The target is a bacterial ferredoxin.

Target sequence: MTFVVQEACVKCKYGDCVDVCPVTCFFETETQLVINPDECIDCNACVPACPVDAIVSEDEATQDYIDINANFDYDDEDKRRESKDDVTHGPSWDAAKA

Starting minibinder: GPPPPGMIYITVIFVRDLRTGETRVFAVFLERDEREVERRIEEDVREARRLGYEPQVVTNPVEIETLLRVMRRGKWREVLEELERLQ

The two are predicted to dock like this:
């Protein structure tokens, strides 16, 4: 079972989830962060870390976002994010919430 | 109690840094027993509060095999060393 980054992340990309992930399985797309389902250990730490509640378990996610997270090209290691400082925030990002 | 066979409890404790507003990881650790998890949580929460933070705590069982496969690239290599010693 994995976790899925959903619509609330689109245009925001806060990145707090990246900082708390013990296995660094988050990758950055132009619009949202995504979780590599093959690397996720199901620890759940990213869920409370997200200020806009964008991350849910796969059981609770919509199929569209399950597919978005699963179909990203995870061989593109340049998109892996190890720190929220490396994430490019979107136009809806609010520093006061971070 | 112990986690399911082949699993170990991972705990992640993070805080908000009041000066920067950033989320920061305060502790990541592994334990085989819920009572030890609770004891270490109490220690780390007490320290975080002494330093002026109100921490958030997440604990879950995770597959040891998955953890060993992926932790090599993870930023918490001290936790990986602990896992190897607990084997």
């Amino acid at each position: 079972m994995t976790f899925v980054v959903q619509e609330a992340c689109v245009k925001c990309k806060y990145g707090d989830c990246v900082d708390v992930c013990p296995v660094t399985c988050f990758f950055e797309t132009e619009t949202q962060l995504v979780i590599n389902p093959d690397e996720c250990i199901d620890c759940n730490a990213c869920v409370p870390a997200c200020p806009v509640d964008a991350i849910v378990s796969e059981d609770e996610a919509t199929q569209d976002y399950i597919d978005i997270n699963a179909n990203f090209d995870y061989d593109d290691e340049d998109k892996r994010r190890e720190s929220k400082d490396d994430v490019t925030h979107g136009p809806s990002w609010d520093a006061a919430k971070a | 109690g112990p986690p399911p066979p082949g699993m170990i409890y991972i705990t992640v404790i993070f805080v908000r840094d009041l000066r920067t507003g950033e989320t920061r990881v305060f502790a990541v650790f592994l334990e085989r027993d819920e009572r030890e998890v609770e004891r270490r949580i109490e220690e780390d929460v007490r320290e975080a509060r002494r330093l002026g933070y109100e921490p958030q705590v997440v604990t879950n069982p995770v597959e040891i095999e998955t953890l060993l496969r992926v932790m090599r690239r993870g930023k918490w290599r001290e936790v990986l060393e602990e896992l190897e010693r607990l084997q």

All structures and binding outcomes here are computational predictions, and none has been measured.

The first step, V12T+V58F+V70E, is predicted to bind worse than the starting design, which remains the baseline. On the binder's second helix, V70 rests against target V23 and E39. Glutamate keeps those neighbours but puts a negative charge beside E39, a likely source of repulsion. On the binder's strands, T12 still touches target A45, while F58 keeps target A45 and P48 but loses N44.

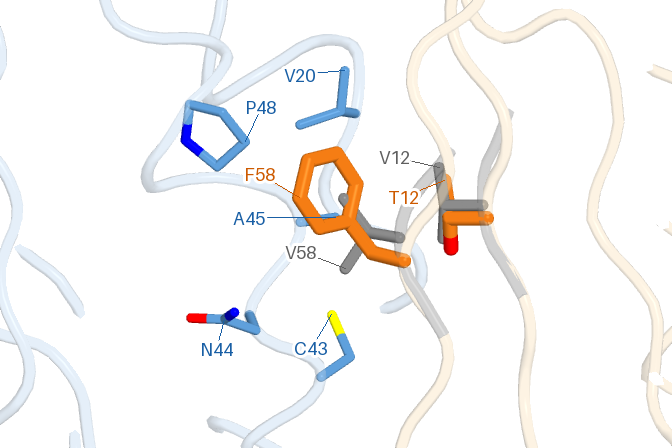
V58F and V12T are shown with target V20, C43, N44, A45 and P48, with old side chains gray, new ones orange and target residues blue. In every panel, a dashed line is a polar contact in that particular model; a bond that most other predictions lack is treated as absent in the text.

V58W+M71W also weakens predicted binding and is dropped. On the binder's third strand, V58 lies against target N44, A45 and P48, whereas tryptophan meets I41, D42 and C43 in a shifted pose. Binder loop residue W71 gains a hydrogen bond to the backbone of target P22, but binder F14 loses target V20. The bulky rings may be forcing a less favorable fit.

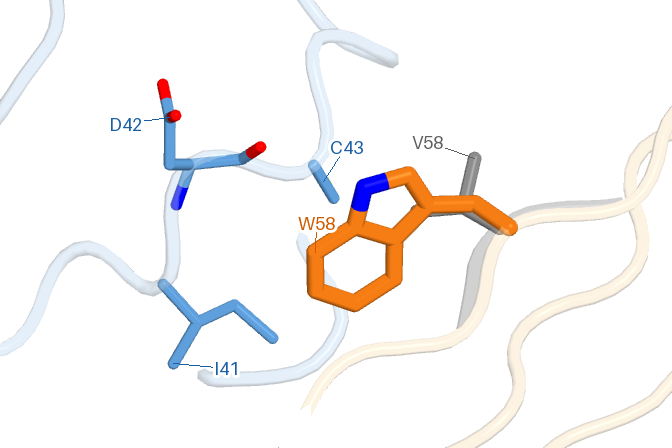
V58W is shown with target I41, D42 and C43, with the old binder overlaid on the new pose.

With F14W+V62A+R69L, the design is predicted to bind far worse, and the baseline stands. There, binder F14 covers target V20, P48 and A49, binder V62 touches target I41 and C43, and binder R69 hydrogen-bonds to the backbone of target D38. The variant cannot be placed reliably on the target, so it is unclear which substitution does the damage.

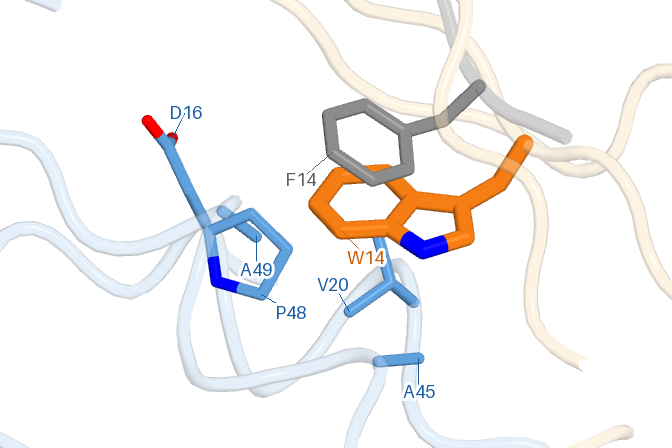
F14W is overlaid on the earlier pose with target D16, V20, A45, P48 and A49.

Q56M+L67K+R69H leaves predicted binding about the same and is not kept. Binder M56 settles against target P48, which glutamine only grazes. On the binder's second helix, K67 keeps leucine's contact with target I41 and adds a hydrogen bond to the backbone of C40, while H69 gives up arginine's bond to target D38. Gains and losses may roughly cancel.

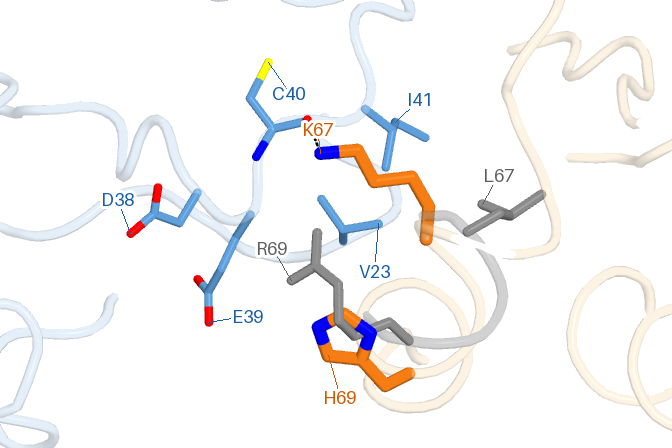
L67K and R69H appear with target V23, D38, E39, C40 and I41.

T66K+W76R is predicted to bind better and becomes the baseline. On the binder's second helix, T66 leans on target I41, whereas K66 lies along E39 and hydrogen-bonds to the backbone of P37 and C40. In the binder's following loop, R76 keeps tryptophan's contact with target P22 and adds hydrogen bonds to the backbone of V18, D19 and C21. Long, positively charged hydrogen-bond donors plausibly suit the exposed carbonyls of this acidic target, though the share of each substitution is unknown.

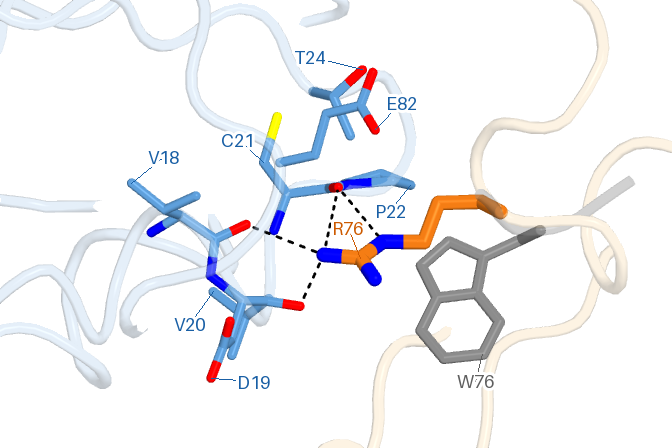
W76R is shown with target V18 through P22, T24 and E82.

Predicted binding is far worse for L67R+V70I, which is discarded. In the baseline, binder L67 touches target I41, and binder V70 touches target V23 and E39. No dependable complex emerges for the variant. Since lysine at binder position 67 is tolerated in an earlier step, positive charge alone is an unconvincing explanation. Crowding by arginine or isoleucine is possible, as is repulsion from the binder's new K66.

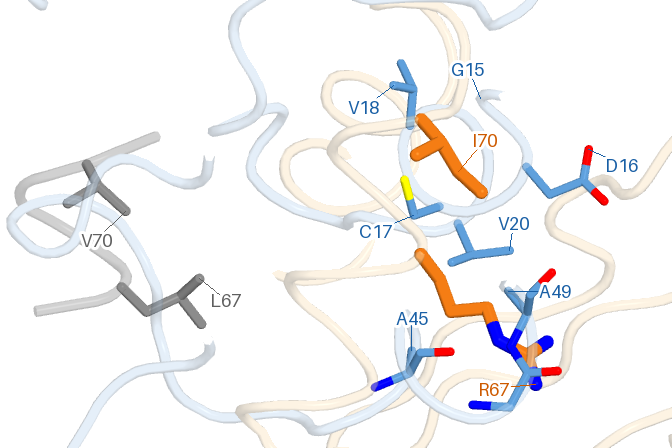
V70I and L67R are overlaid on the earlier pose, with target residues including D16, V18, V20, A45 and P48.

T23K+Q56E+V70K is likewise predicted to bind far worse and is set aside. It replaces binder T23, which hydrogen-bonds to target D16, and Q56, which skims target P48, and again puts a charge at binder position 70. Lysine there might seem a good partner for target E39, but the modelled complex is too uncertain to show any such pairing.

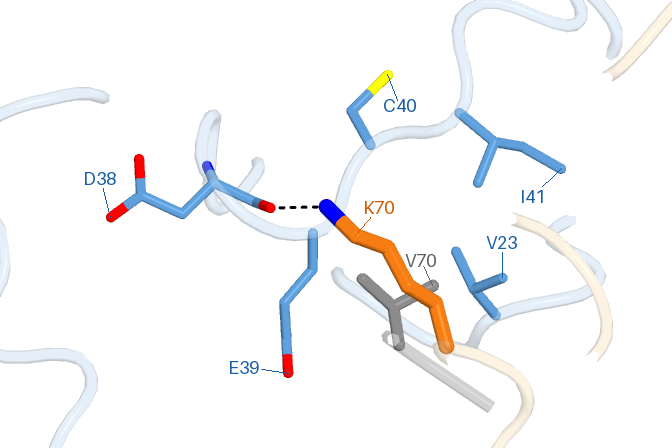
V70K appears with target V23, D38, E39, C40 and I41.

V70A+M71Y brings another large fall in predicted binding, so the baseline holds. Alanine shortens the binder side chain that meets target V23 and E39, while tyrosine puts a rigid ring where binder M71 only brushes target P22 and V23. Lost packing or a clash could be responsible, but there is no trustworthy pose to distinguish them.

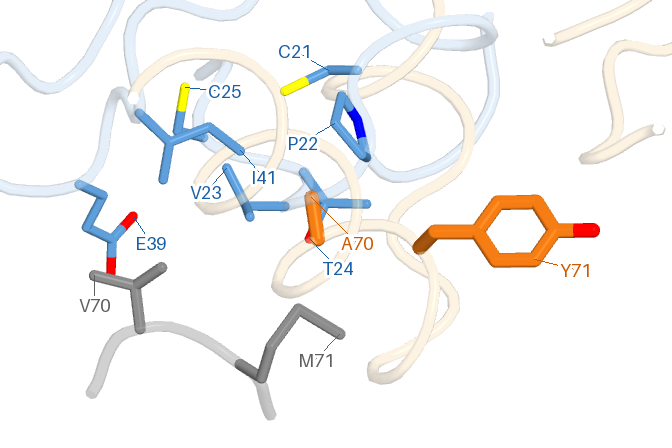
V70A and M71Y are overlaid on the earlier pose with target C21 through C25, E39 and I41.

T23E+V58L is predicted to bind worse and is not carried forward. On the binder's second strand, T23 both touches and hydrogen-bonds to target D16. Glutamate loses these contacts and leaves two negative charges close together, which probably costs affinity. Binder L58 may contribute too, since it keeps target A45 and P48 but no longer meets N44.

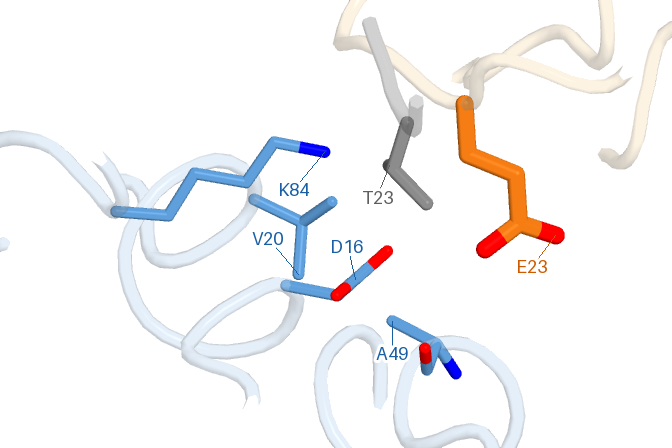
T23E is shown with target D16, V20, A49 and K84.

For V58M+K75I, predicted binding is essentially unchanged, and the baseline stays. The binder's flexible M58 preserves valine's contacts with target N44, A45 and P48. In the binder's loop, I75 removes a positive charge near target R80 and rests on V23. That looks helpful, but binder R76 loses its hold on target D19, perhaps offsetting the gain.

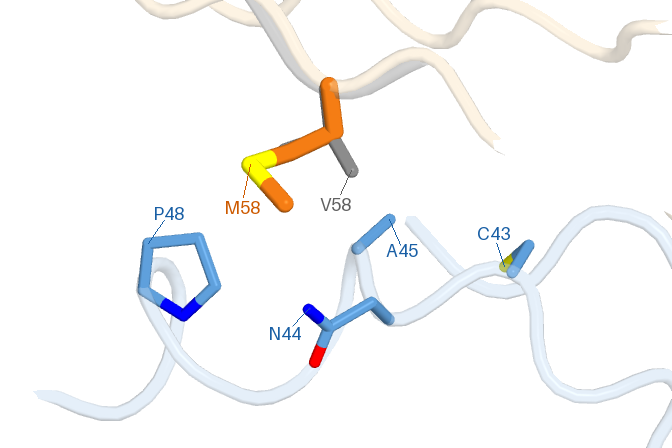
V58M appears with target C43, N44, A45 and P48.

V25Y+R72W is predicted to bind far worse and is rejected. In the baseline, binder V25 sits against target V20, and binder R72 forms a salt bridge with target E77 while lying near R80. Tryptophan cannot make that bridge, and either ring could be hard to accommodate. These remain guesses, because the variant finds no convincing position on the target.

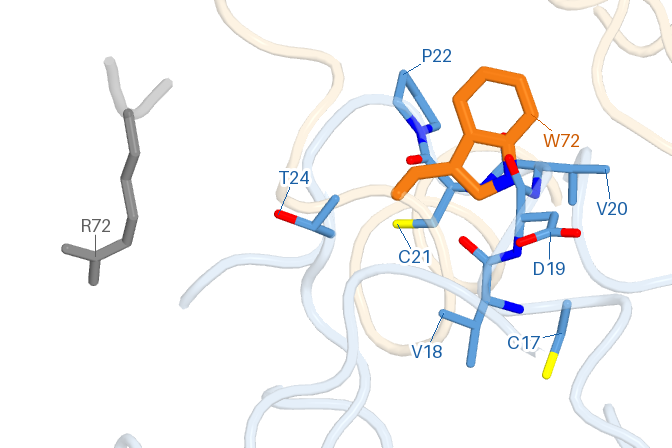
R72W is overlaid on the earlier pose with target C17 through P22 and T24.

R16Q+R76N also makes predicted binding far worse, so both arginines stay. On the binder's first strand, R16 forms a salt bridge with target D16 and a hydrogen bond to the backbone of A49. Binder R76 bonds to the target backbone at V18, D19 and C21. Shorter, neutral amides probably lack the reach and charge for these roles, although the variant's own contacts cannot be read with confidence.

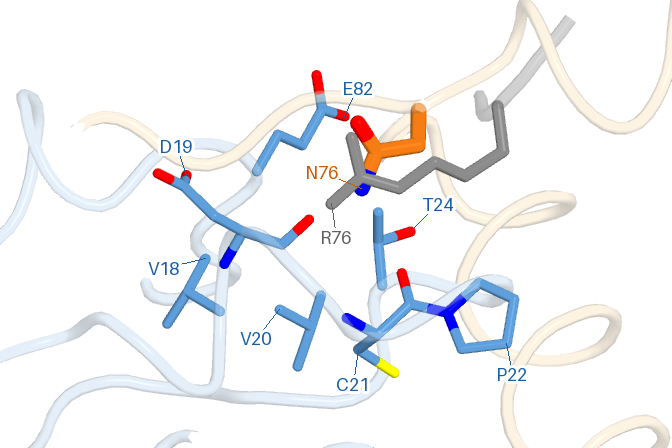
R76N is overlaid on the earlier pose with target V18 through P22, T24 and E82.

The V58L+R76L variant is predicted to bind worse and is dropped. Here binder L58 retains target N44, A45 and P48, so suspicion falls on position 76. Leucine's side chain cannot donate hydrogen bonds, and it only grazes target P22 and V23, leaving arginine's backbone bonds unreplaced.

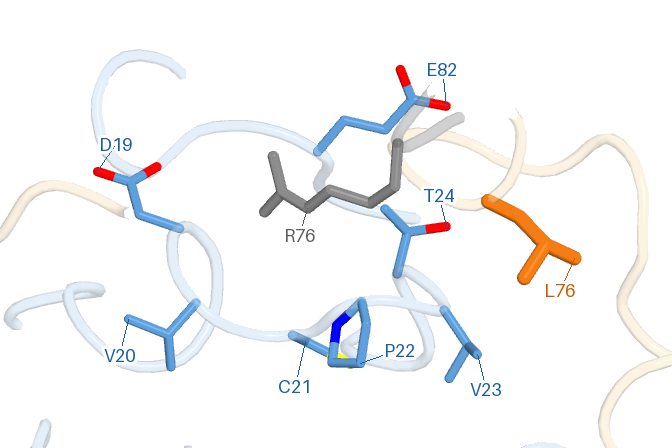
R76L is shown with target D19 through T24 and E82.

V25M+K75V improves predicted binding and becomes the baseline. Binder M25 keeps the contact with target V20, while binder V75 rests on target V23 and removes the like charge near R80. Elsewhere, binder V12 gains contact with target P22, and binder R76 adds a hydrogen bond between its own backbone and that of P22. Because K75I also removes the charge, in a step with no net benefit, the gain may owe something to methionine or to how the loop settles.

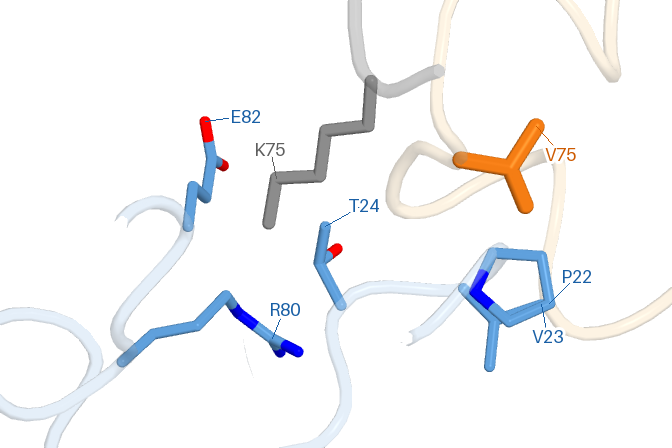
K75V appears with target P22, V23, T24, R80 and E82.

I8V+F29L+V79L is predicted to bind better, and all three substitutions are carried forward. Binder strand positions 8 and 29 make no consistent target contact before or after, and L79 on the third helix touches target P22 as valine does. Nearby, binder M25 gains contact with that proline while binder I10 loses it. The contacts do not clearly explain the improvement, which may reflect repacking within the binder.

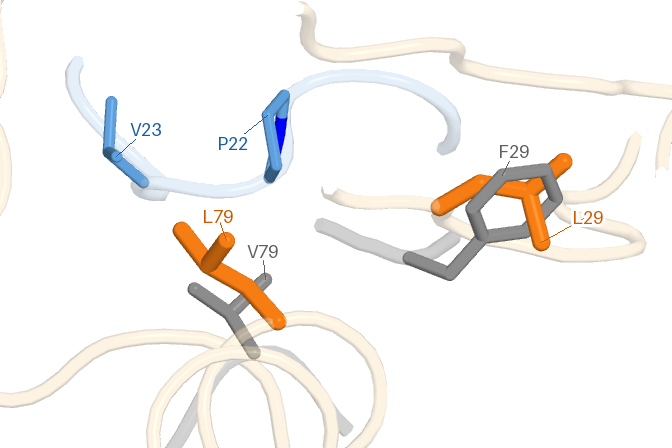
V79L and F29L are shown with target P22 and V23.

Against this baseline, V58W+R73Q+R76K is predicted to bind worse and is not kept. Binder W58 loses target A45. Binder Q73 trades a salt bridge with target E39 for a hydrogen bond and loses the bond to the backbone of V23. Binder K76 preserves much of arginine's network, bonding to the backbone of target D19 in place of E82, so the other two substitutions may well account for the decline.

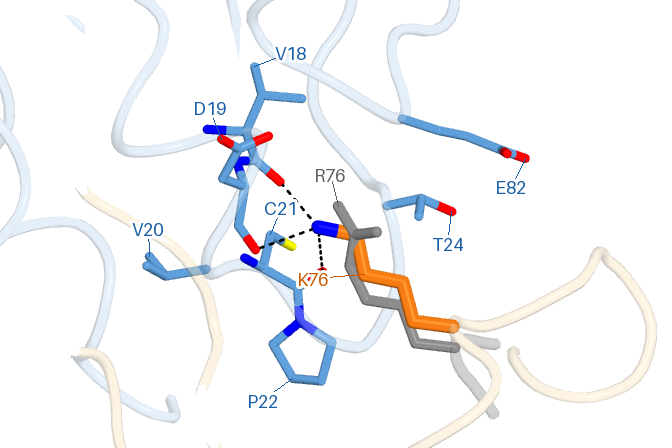
R76K appears with target V18 through P22, T24 and E82.

R73E+R76T lowers predicted binding too, and the baseline stands. Reversing the charge at binder position 73 replaces the salt bridge to target E39 with likely repulsion from E39 and E77. Binder T76 still holds target P22 but loses the bonds to V18, C21 and E82, presumably because it is too short to reach them.

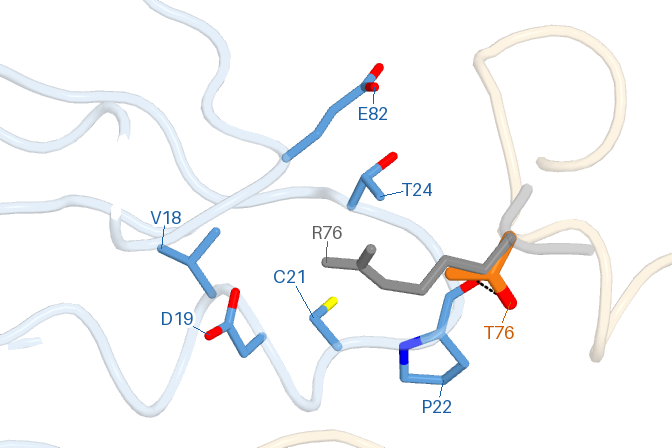
R76T is shown with target V18, D19, C21, P22, T24 and E82.

F14I+V75W is predicted to bind better and is adopted. On the binder's first strand, I14 keeps target V20 and exchanges P48 and A49 for A45. In the loop, W75 stays on target V23 with a larger nonpolar side chain. Binder V12 gains target C43, binder Q56 gains target P48, and binder R72 bonds to the backbone of target V23, although other contacts lapse, including that of binder V70 with V23. The interface may seat better overall, but neither substitution can be credited alone.

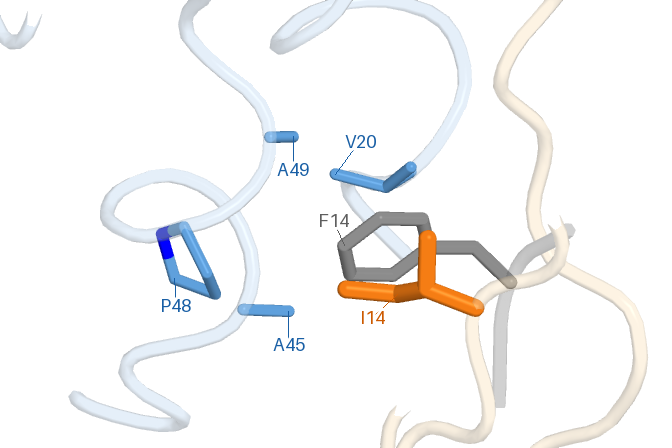
F14I appears with target V20, A45, P48 and A49.

This design is the best overall and is predicted to bind far better than the start, with a confidently modelled interface. It carries I8V+F14I+V25M+F29L+T66K+K75W+W76R+V79L.

Final sequence: GPPPPGMVYITVIIVRDLRTGETRMFAVLLERDEREVERRIEEDVREARRLGYEPQVVTNPVEIEKLLRVMRRGWRRELLEELERLQ

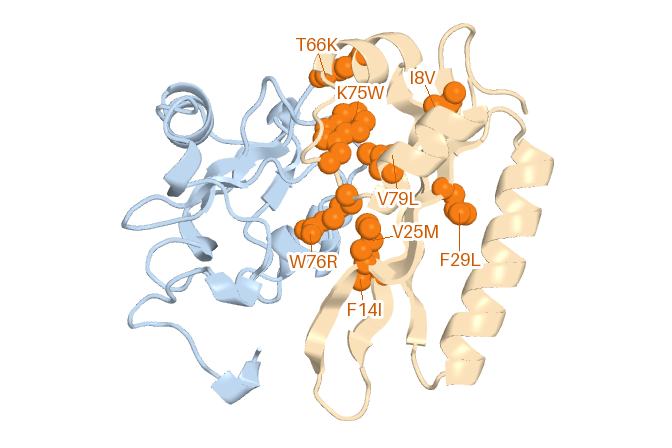
The final complex is shown with the target pale blue, the binder pale orange and the side chains that differ from the start as orange spheres.

The predictions favor a binder that covers this target's nonpolar patches and donates hydrogen bonds to the backbone around them. Aliphatic side chains at binder positions 10, 12, 14, 25, 67 and 79 cover target V20, P22, I41, C43 and A45. A nonpolar residue at binder position 75 suits target V23, and valine at 58 is sufficient against target N44 and A45, with methionine apparently tolerated. The polar contacts call for long, positive side chains: binder K66 at the backbone of target C40, binder R72 at target V23, T24 and E39, and binder R76 at the backbone of target V18, C21 and E82.

The predictions disfavor acidic residues at binder positions 23, 70 and 73, which face target D16 or E39, along with aromatic rings at 58 and short or neutral side chains at 76. Every step that replaces binder V70 fares worse, so valine is the cautious choice there. Since the substitutions always come in groups, each of these preferences is an inference from combined changes.